Client: The target is a YbaB/EbfC family nucleoid-associated protein from Nocardia: MGDVARQQEEFERELIQVQRRIDRVVEECRTEEYRESSPDGLASVRVGGTGEVLDITLPRGFGDLNRPSWALGDDIDAAAGAIVAAVNAARSRAAEVAAQRFSEEFPVGEGFRG

The starting minibinder is: DYISLKELYKKSGEDIKKFIAKLRGLSPKITKLIIKLFVKLMKNTGNSDINIEDVLDILLIVAKQLQKKE

Computed backbone of the complex, before any changes:
């Protein structure tokens, strides 16, 4: 086996180890959940530690299908804005925790000494 | 809002087909509401990390909640 092939195999094994460390951080994050509300309180969102949207809570009267369709438009506009704001807030929290866990797994700035 | 839906369908056709299949059990009123919400969500996500897969997941959650009320 030539030097280039041996160096490629060693590099690939090193990449596998880095990938396994990243997978560990991701799995630790996956077991956590974050709930945030929109500023107006209309929407509450629960996301997983990797940012996955798990649940949404809207006001009890949202989507009352017995109302005229024109009345629903305002509700839908407000809900869309609130959902986006709540998801962004919850994901910002999840990202902060993930960054903390990543720093703990890859210390000393360069991250590849272990 | 037809143009917005057409463009999104072109970009994520397989995901949208799976989503539409999950809508088959919903009433026309719920379906119309979900389509309107889809368009509004996409308009509100312009500068965020929320992508079309997120929007479809959100819509499915809301649709199931509305179905329980019906």
């Amino acid at each position: 086996m030539g030097d280039v092939a041996r160096q490629q195999e060693e590099f690939e094994r090193e990449l596998i180890q880095v990938q396994r460390r990243i997978d560990r951080v991701v799995e630790e994050c996956r077991t956590e959940e974050y709930r945030e509300s929109s500023p107006d309180g209309l929407a509450s969102v629960r996301v997983g530690g990797t940012g996955e949207v798990l649940d949404i809570t809207l006001p009890r009267g949202f989507g009352d299908l017995n109302r005229p369709s024109w009345a629903l438009g305002d509700d839908i506009d407000a809900a869309a804005g609130a959902i986006v704001a709540a998801v962004n807030a919850a994901r910002s929290r999840a990202a902060e925790v993930a960054a903390q866990r990543f720093s703990e797994e890859f210390p000393v700035g360069e991250g590849f000494r272990g | 809002d037809y143009i917005s839906l057409k463009e999104l369908y072109k970009k994520s056709g397989e995901d949208i087909k799976k989503f539409i299949a999950k809508l088959r059990g919903l009433s026309p009123k719920i379906t119309k509401l979900i389509i309107k919400l889809f368009v509004k969500l996409m308009k509100n996500t312009g500068n965020s990390d929320i992508n079309i897969e997120d929007v479809l997941d959100i819509l499915l959650i809301v649709a199931k909640q509305l179905q329980k009320k019906e």

How does it sit?

Consultant: All structures and binding outcomes here are computed, not measured. The binder's second helix lays L33, L37 and L41 against the target's F62, I76, A80 and I83, while binder K40 forms a salt bridge with target D77. On its third helix, I58 and I61 meet the target's strand at I56, and D54 pairs with target R91. Each round makes substitutions in the parent, the best binder so far.

Client: Up, down or flat: how does D54S/I61M affect predicted binding?

Consultant: Down. Serine gives up the salt bridge to target R91, and methionine puts a more flexible chain where isoleucine meets target I56. No reliable pose emerges, so either could be responsible.

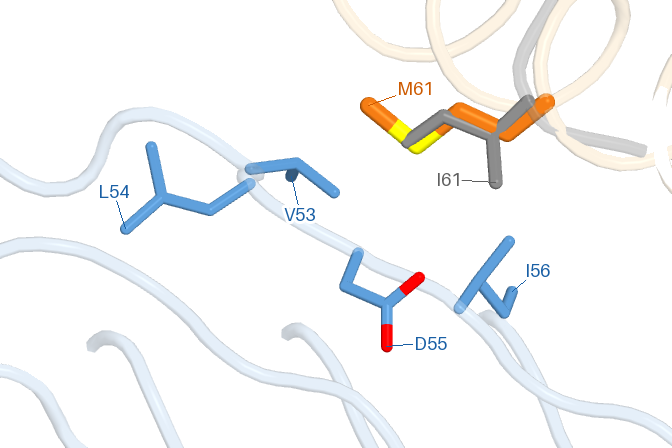
I61M near target V53, L54, D55 and I56, with old side chain gray, new orange and target residues blue. Dashes in these pictures mark polar contacts in a single prediction; some don't hold up in repeat predictions, and the text doesn't count them.

Client: K40P/I61L/L66V: good idea or bad?

Consultant: Neither; predicted binding holds steady. Proline keeps contact with target I76 but loses the D77 salt bridge, while leucine spreads along the target from V53 to I56. Valine only grazes target F62. Gains may offset losses, and the parent stays.

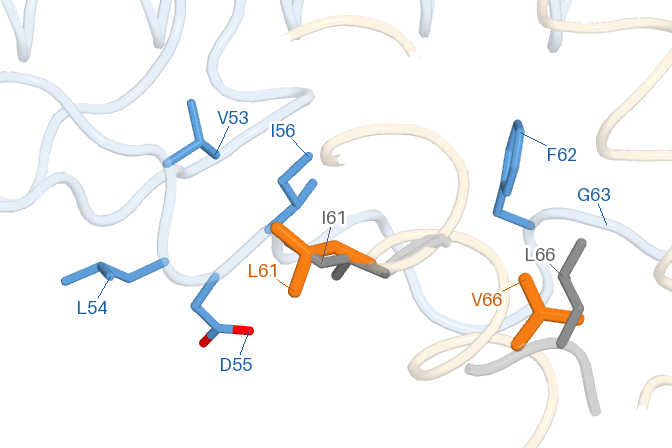
I61L/L66V with target V53 to I56, F62 and G63.

Client: How is binding affected by L33F/D54K?

Consultant: Negatively, in the prediction. Phenylalanine adds bulk where leucine meets target F62 and I76, and lysine puts a positive charge opposite target R91. Repulsion is plausible, but the pose is uncertain and neither substitution is isolated.

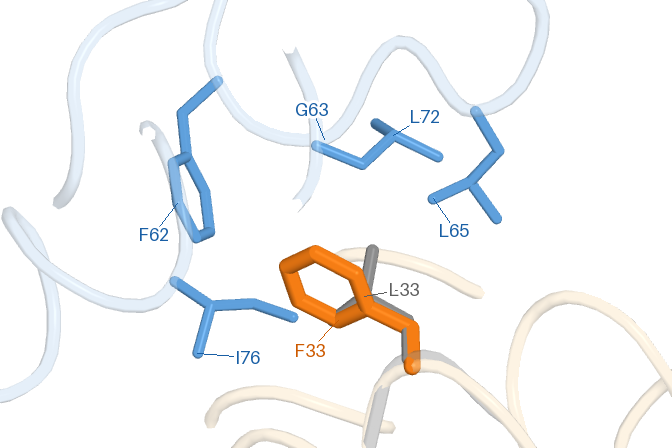
L33F with target F62, G63, L65, L72 and I76.

Client: Tighter or looser after K40Q/L41V?

Consultant: Looser, as modelled, with no dependable pose. Glutamine lacks the charge that pairs with target D77, and valine may fall short of target A80 and I83. Since an earlier variant tolerates losing that salt bridge, I suspect the valine more.

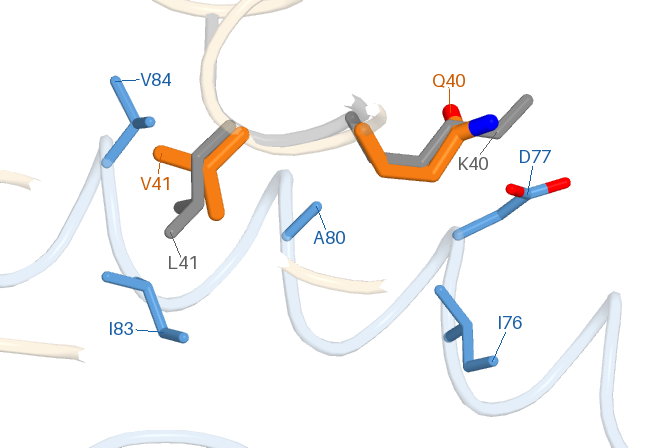
K40Q/L41V with target I76, D77, A80, I83 and V84.

Client: Does predicted binding survive D54L/L66V intact?

Consultant: Yes, with no real gain, so the parent stays. Leucine trades the salt bridge for packing against target V53 and R91, and valine settles against target F62 and G63. Binder position 54 apparently can do without charge when nonpolar contact replaces it.

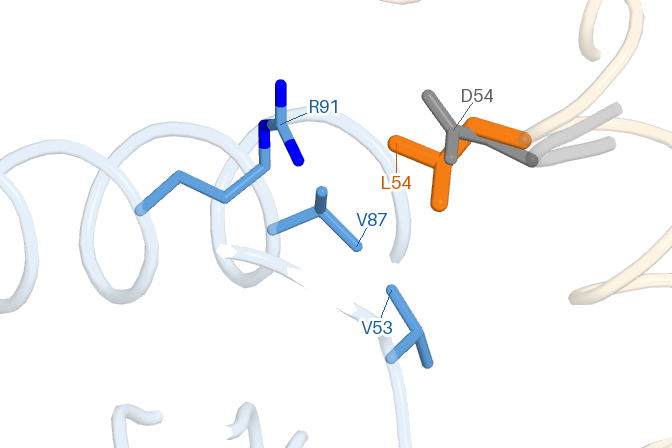
D54L with target V53, V87 and R91.

Client: Your verdict on L41R/Q65E: tighter, looser or the same?

Consultant: Much looser, by prediction, and the pose is unresolved. Arginine brings charge to the nonpolar patch at target A80 and I83, a likely penalty. Glutamate also cannot donate the hydrogen bond that glutamine can offer the backbone of target I56.

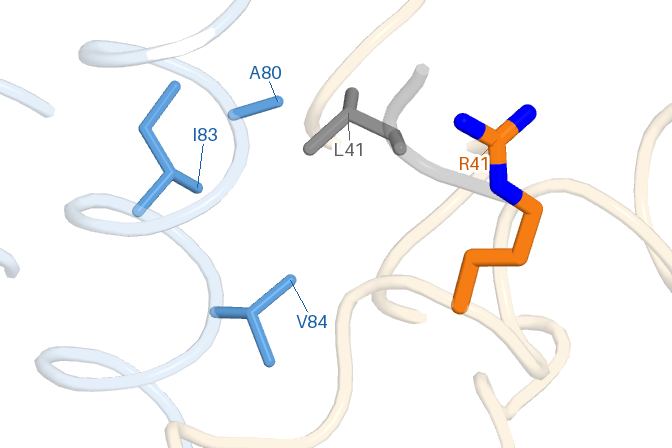
L41R placed on the parent's pose, with target A80, I83 and V84.

Client: Up, down or flat for L41K/E70D?

Consultant: Predicted binding goes down, without a trustworthy pose. Binder E70 only brushes target L65, so shortening it probably matters less than putting lysine's charge against target A80 and I83.

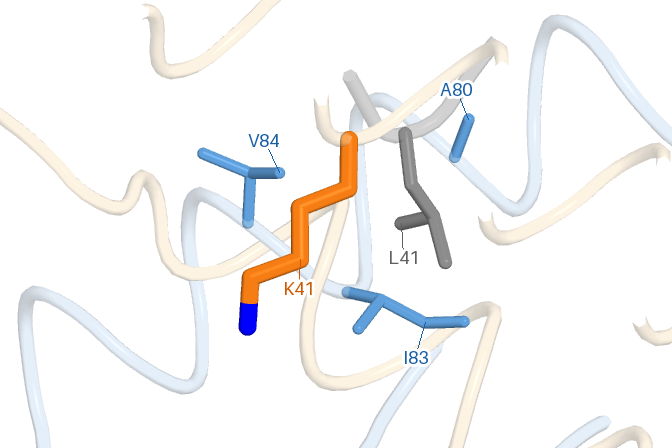
L41K placed on the parent's pose, with target A80, I83 and V84.

Client: Is I30L/T45A a good idea?

Consultant: Yes, predicted affinity rises, and this becomes the parent. The two positions still only skim target L65 and V84, so their contacts don't explain it. Leucine and alanine both favor helices, which may steady the binder's second helix. Elsewhere, binder Q65 gains a hydrogen bond to target D55 and binder L66 packs against target F62, while binder K69 loses its bond to that residue's backbone.

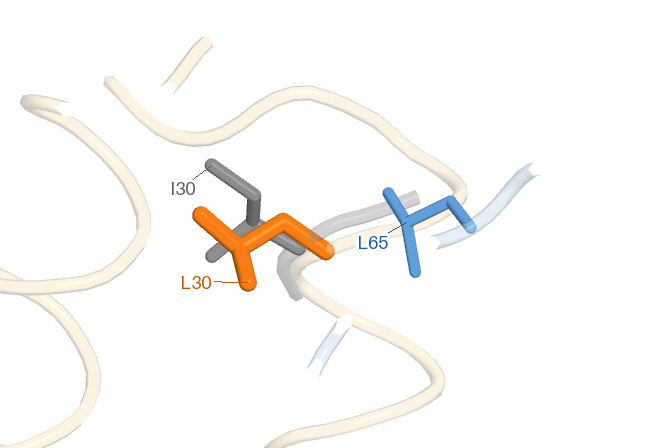
I30L beside target L65.

Client: What does K40N/E70Q do to binding?

Consultant: The prediction is weaker binding. Asparagine still touches target I76 and D77, but a hydrogen bond replaces the salt bridge. Glutamine, like glutamate, hardly reaches target L65. Lost charge alone is an incomplete explanation, given the tolerated proline variant.

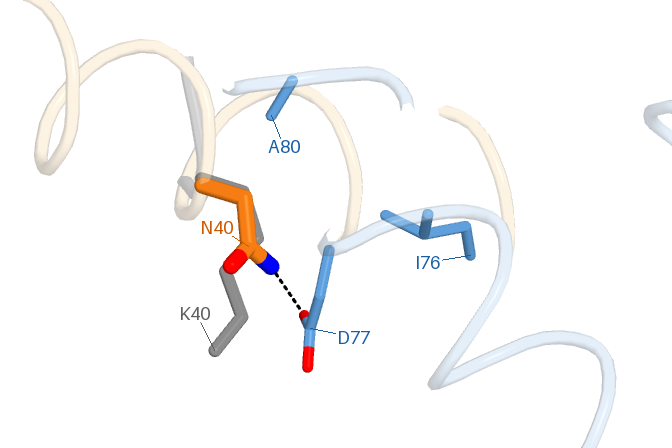
K40N with target I76, D77 and A80.

Client: Tighter or looser with L37Q/S48I/I61K?

Consultant: Far looser in the model, with no credible pose. Glutamine puts a polar group against target I76 and A80, and lysine brings charge where isoleucine covers target V53 and I56. Both probably spoil nonpolar packing. The effect of the new loop isoleucine, near target N88, can't be separated.

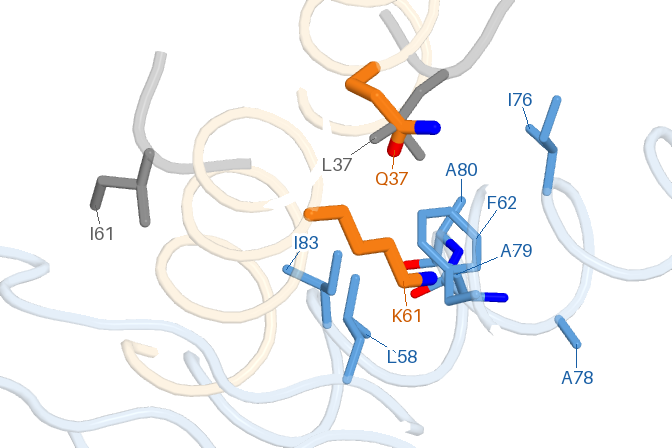
I61K/L37Q placed on the parent's pose, with target L58, F62, I76, A78, A79, A80 and I83.

Client: Does binding come through K40R/L66H intact?

Consultant: No, it is predicted to weaken sharply. Arginine keeps the salt bridge to target D77, and histidine adds a hydrogen bond to the backbone of target F62. However, binder L33 loses target F62, and binder V62 loses target L58. The polar contacts may come at the expense of neighboring packing.

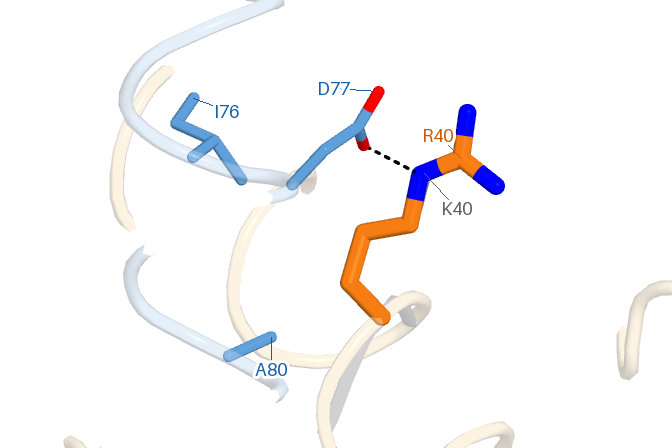
K40R with target I76, D77 and A80.

Client: What's the verdict on L33V/I61P?

Consultant: Much looser, as computed, and no pose is convincing. Valine shortens a side chain that in this parent reaches target F62, G63, L65, L72 and I76. Proline may kink the binder's third helix where it meets target V53, D55 and I56.

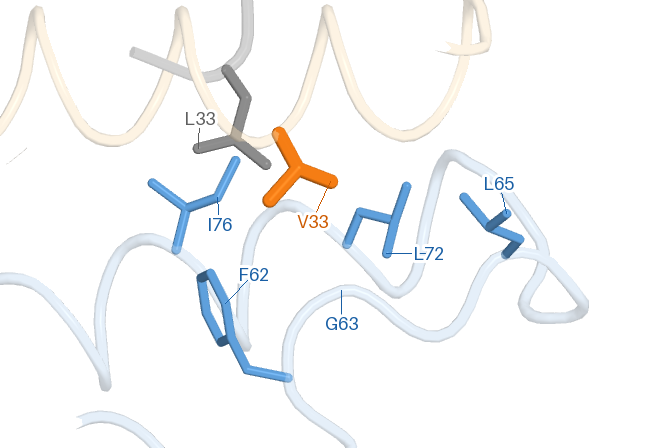
L33V with target F62, G63, L65, L72 and I76.

Client: L41W/I58L: up, down or flat?

Consultant: Far down in the prediction, with the pose uncertain. Tryptophan may be too large for leucine's place against target A80 and I83. I58L also changes the branching of a side chain lying against target V53, I56 and I83, so both could disturb the same patch.

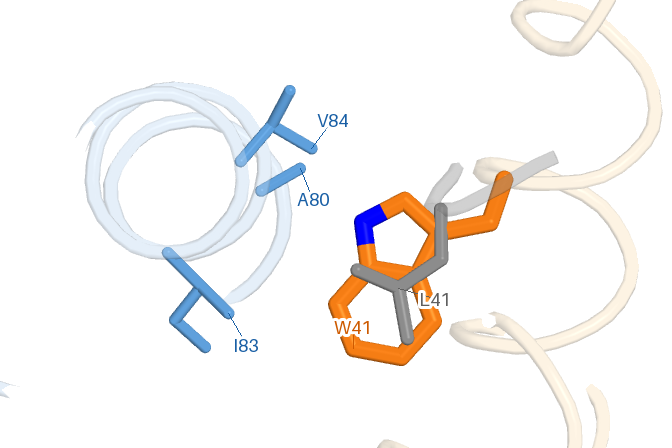
L41W with target A80, I83 and V84.

Client: Good idea or bad: S48T/E70Q?

Consultant: Good; predicted affinity rises, giving a new parent. Threonine, with its extra methyl group, packs against target N88, which serine only grazes. Glutamine remains marginal at target L65, so the loop contact is the likelier contributor, though it isn't isolated.

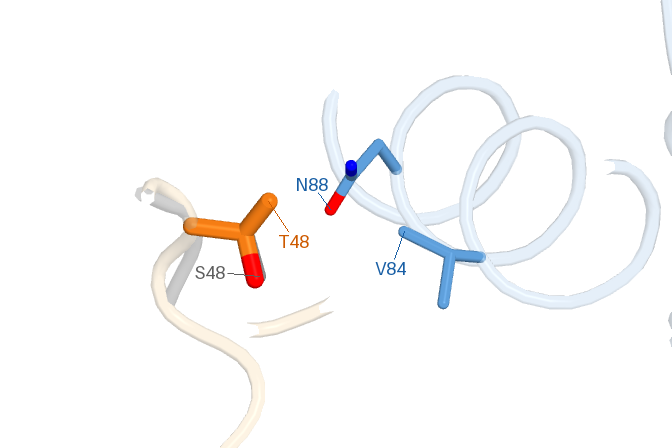
S48T with target V84 and N88.

Client: How does binding respond to L41I/V62A/Q70S?

Consultant: Very negatively, as modelled. Isoleucine still meets target A80 and I83, alanine still meets target L58, and serine has no lasting contact. But binder L33, L37 and N44 lose target G63, I76 and A80 respectively. Different branching or reduced bulk may shift how the helices sit.

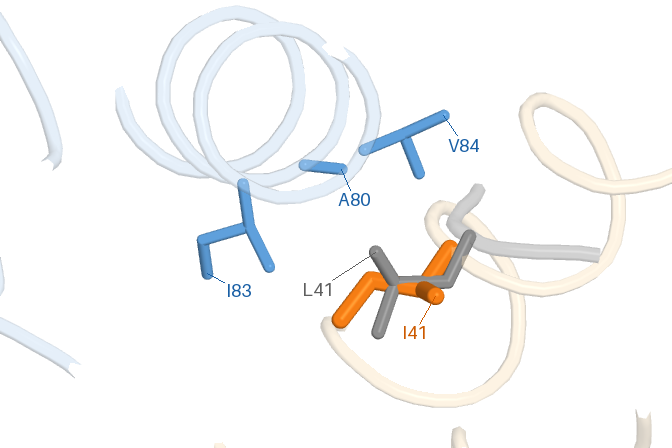
L41I with target A80, I83 and V84.

Client: Tighter or looser after L23I/L33F/L37F?

Consultant: Tighter, by prediction, and it becomes the parent. Binder position 23 stays off the interface. Binder F33 reaches target F62, L65 and L72 beyond this parent's G63 and I76 contacts. Binder F37 adds target F62, A79 and I83 to I76 and A80. The rings plausibly fill this nonpolar surface better, which also points to D54K as the trouble in the earlier L33F variant.

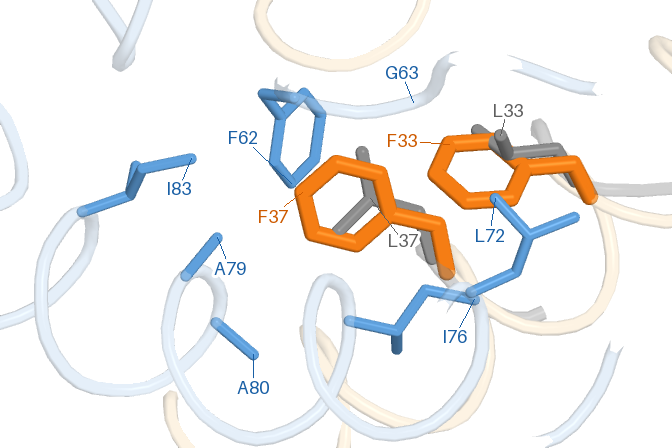
L33F/L37F with target F62, G63, L72, I76, A79, A80 and I83.

Client: Does binding survive K40Q/N44E/N47G intact?

Consultant: Yes, predicted binding is about level, so the parent stays. Glutamine loses target D77 but keeps I76 and A80. Glutamate retains asparagine's contacts with target A80, G81 and V84, and position 47 stays clear of the target. The salt bridge looks dispensable here.

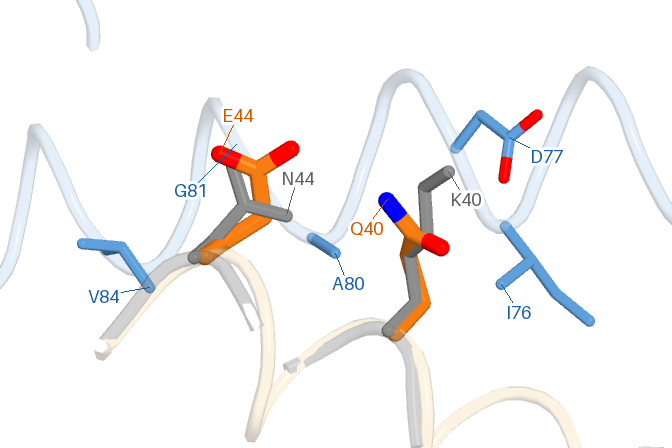
K40Q/N44E with target I76, D77, A80, G81 and V84.

Client: Which design is best overall?

Consultant: The one carrying L23I/I30L/L33F/L37F/T45A/S48T/E70Q. It has a confidently modelled interface and is predicted to bind far better than the start: DYISLKELYKKSGEDIKKFIAKIRGLSPKLTKFIIKFFVKLMKNAGNTDINIEDVLDILLIVAKQLQKKQ

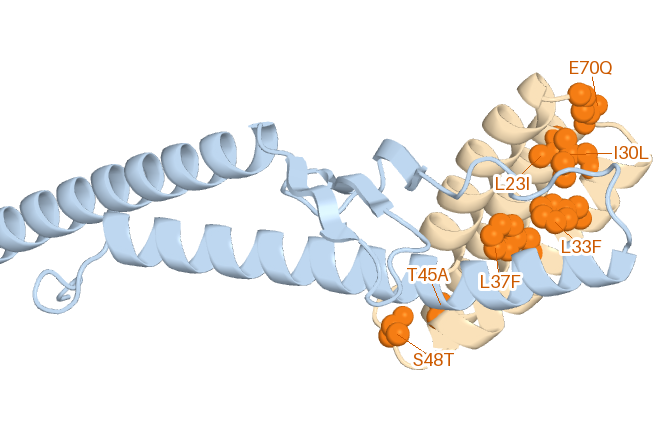
The final complex, target pale blue and binder pale orange, with side chains that differ from the start as orange spheres.

Client: So what does this target want?

Consultant: The predictions favor broad, well-fitted nonpolar packing. That means phenylalanines at binder 33 and 37, covering the target from F62 to I76 and I83, and leucine at 41 against target A80 and I83. Along the target's strand they favor isoleucine at binder 58 and isoleucine or leucine at 61. At the edges they favor binder T48 against target N88, Q65 bonding to the target's backbone, and leucine or valine at 66.

The salt bridges from binder K40 and D54 appear replaceable, though only in some combinations. Avoid charge or reshaping at binder 41, where every variant loses predicted binding, along with smaller or polar residues at 33 and 37, lysine at 54, and lysine or proline at 61. Because substitutions come in groups, these preferences remain inferences.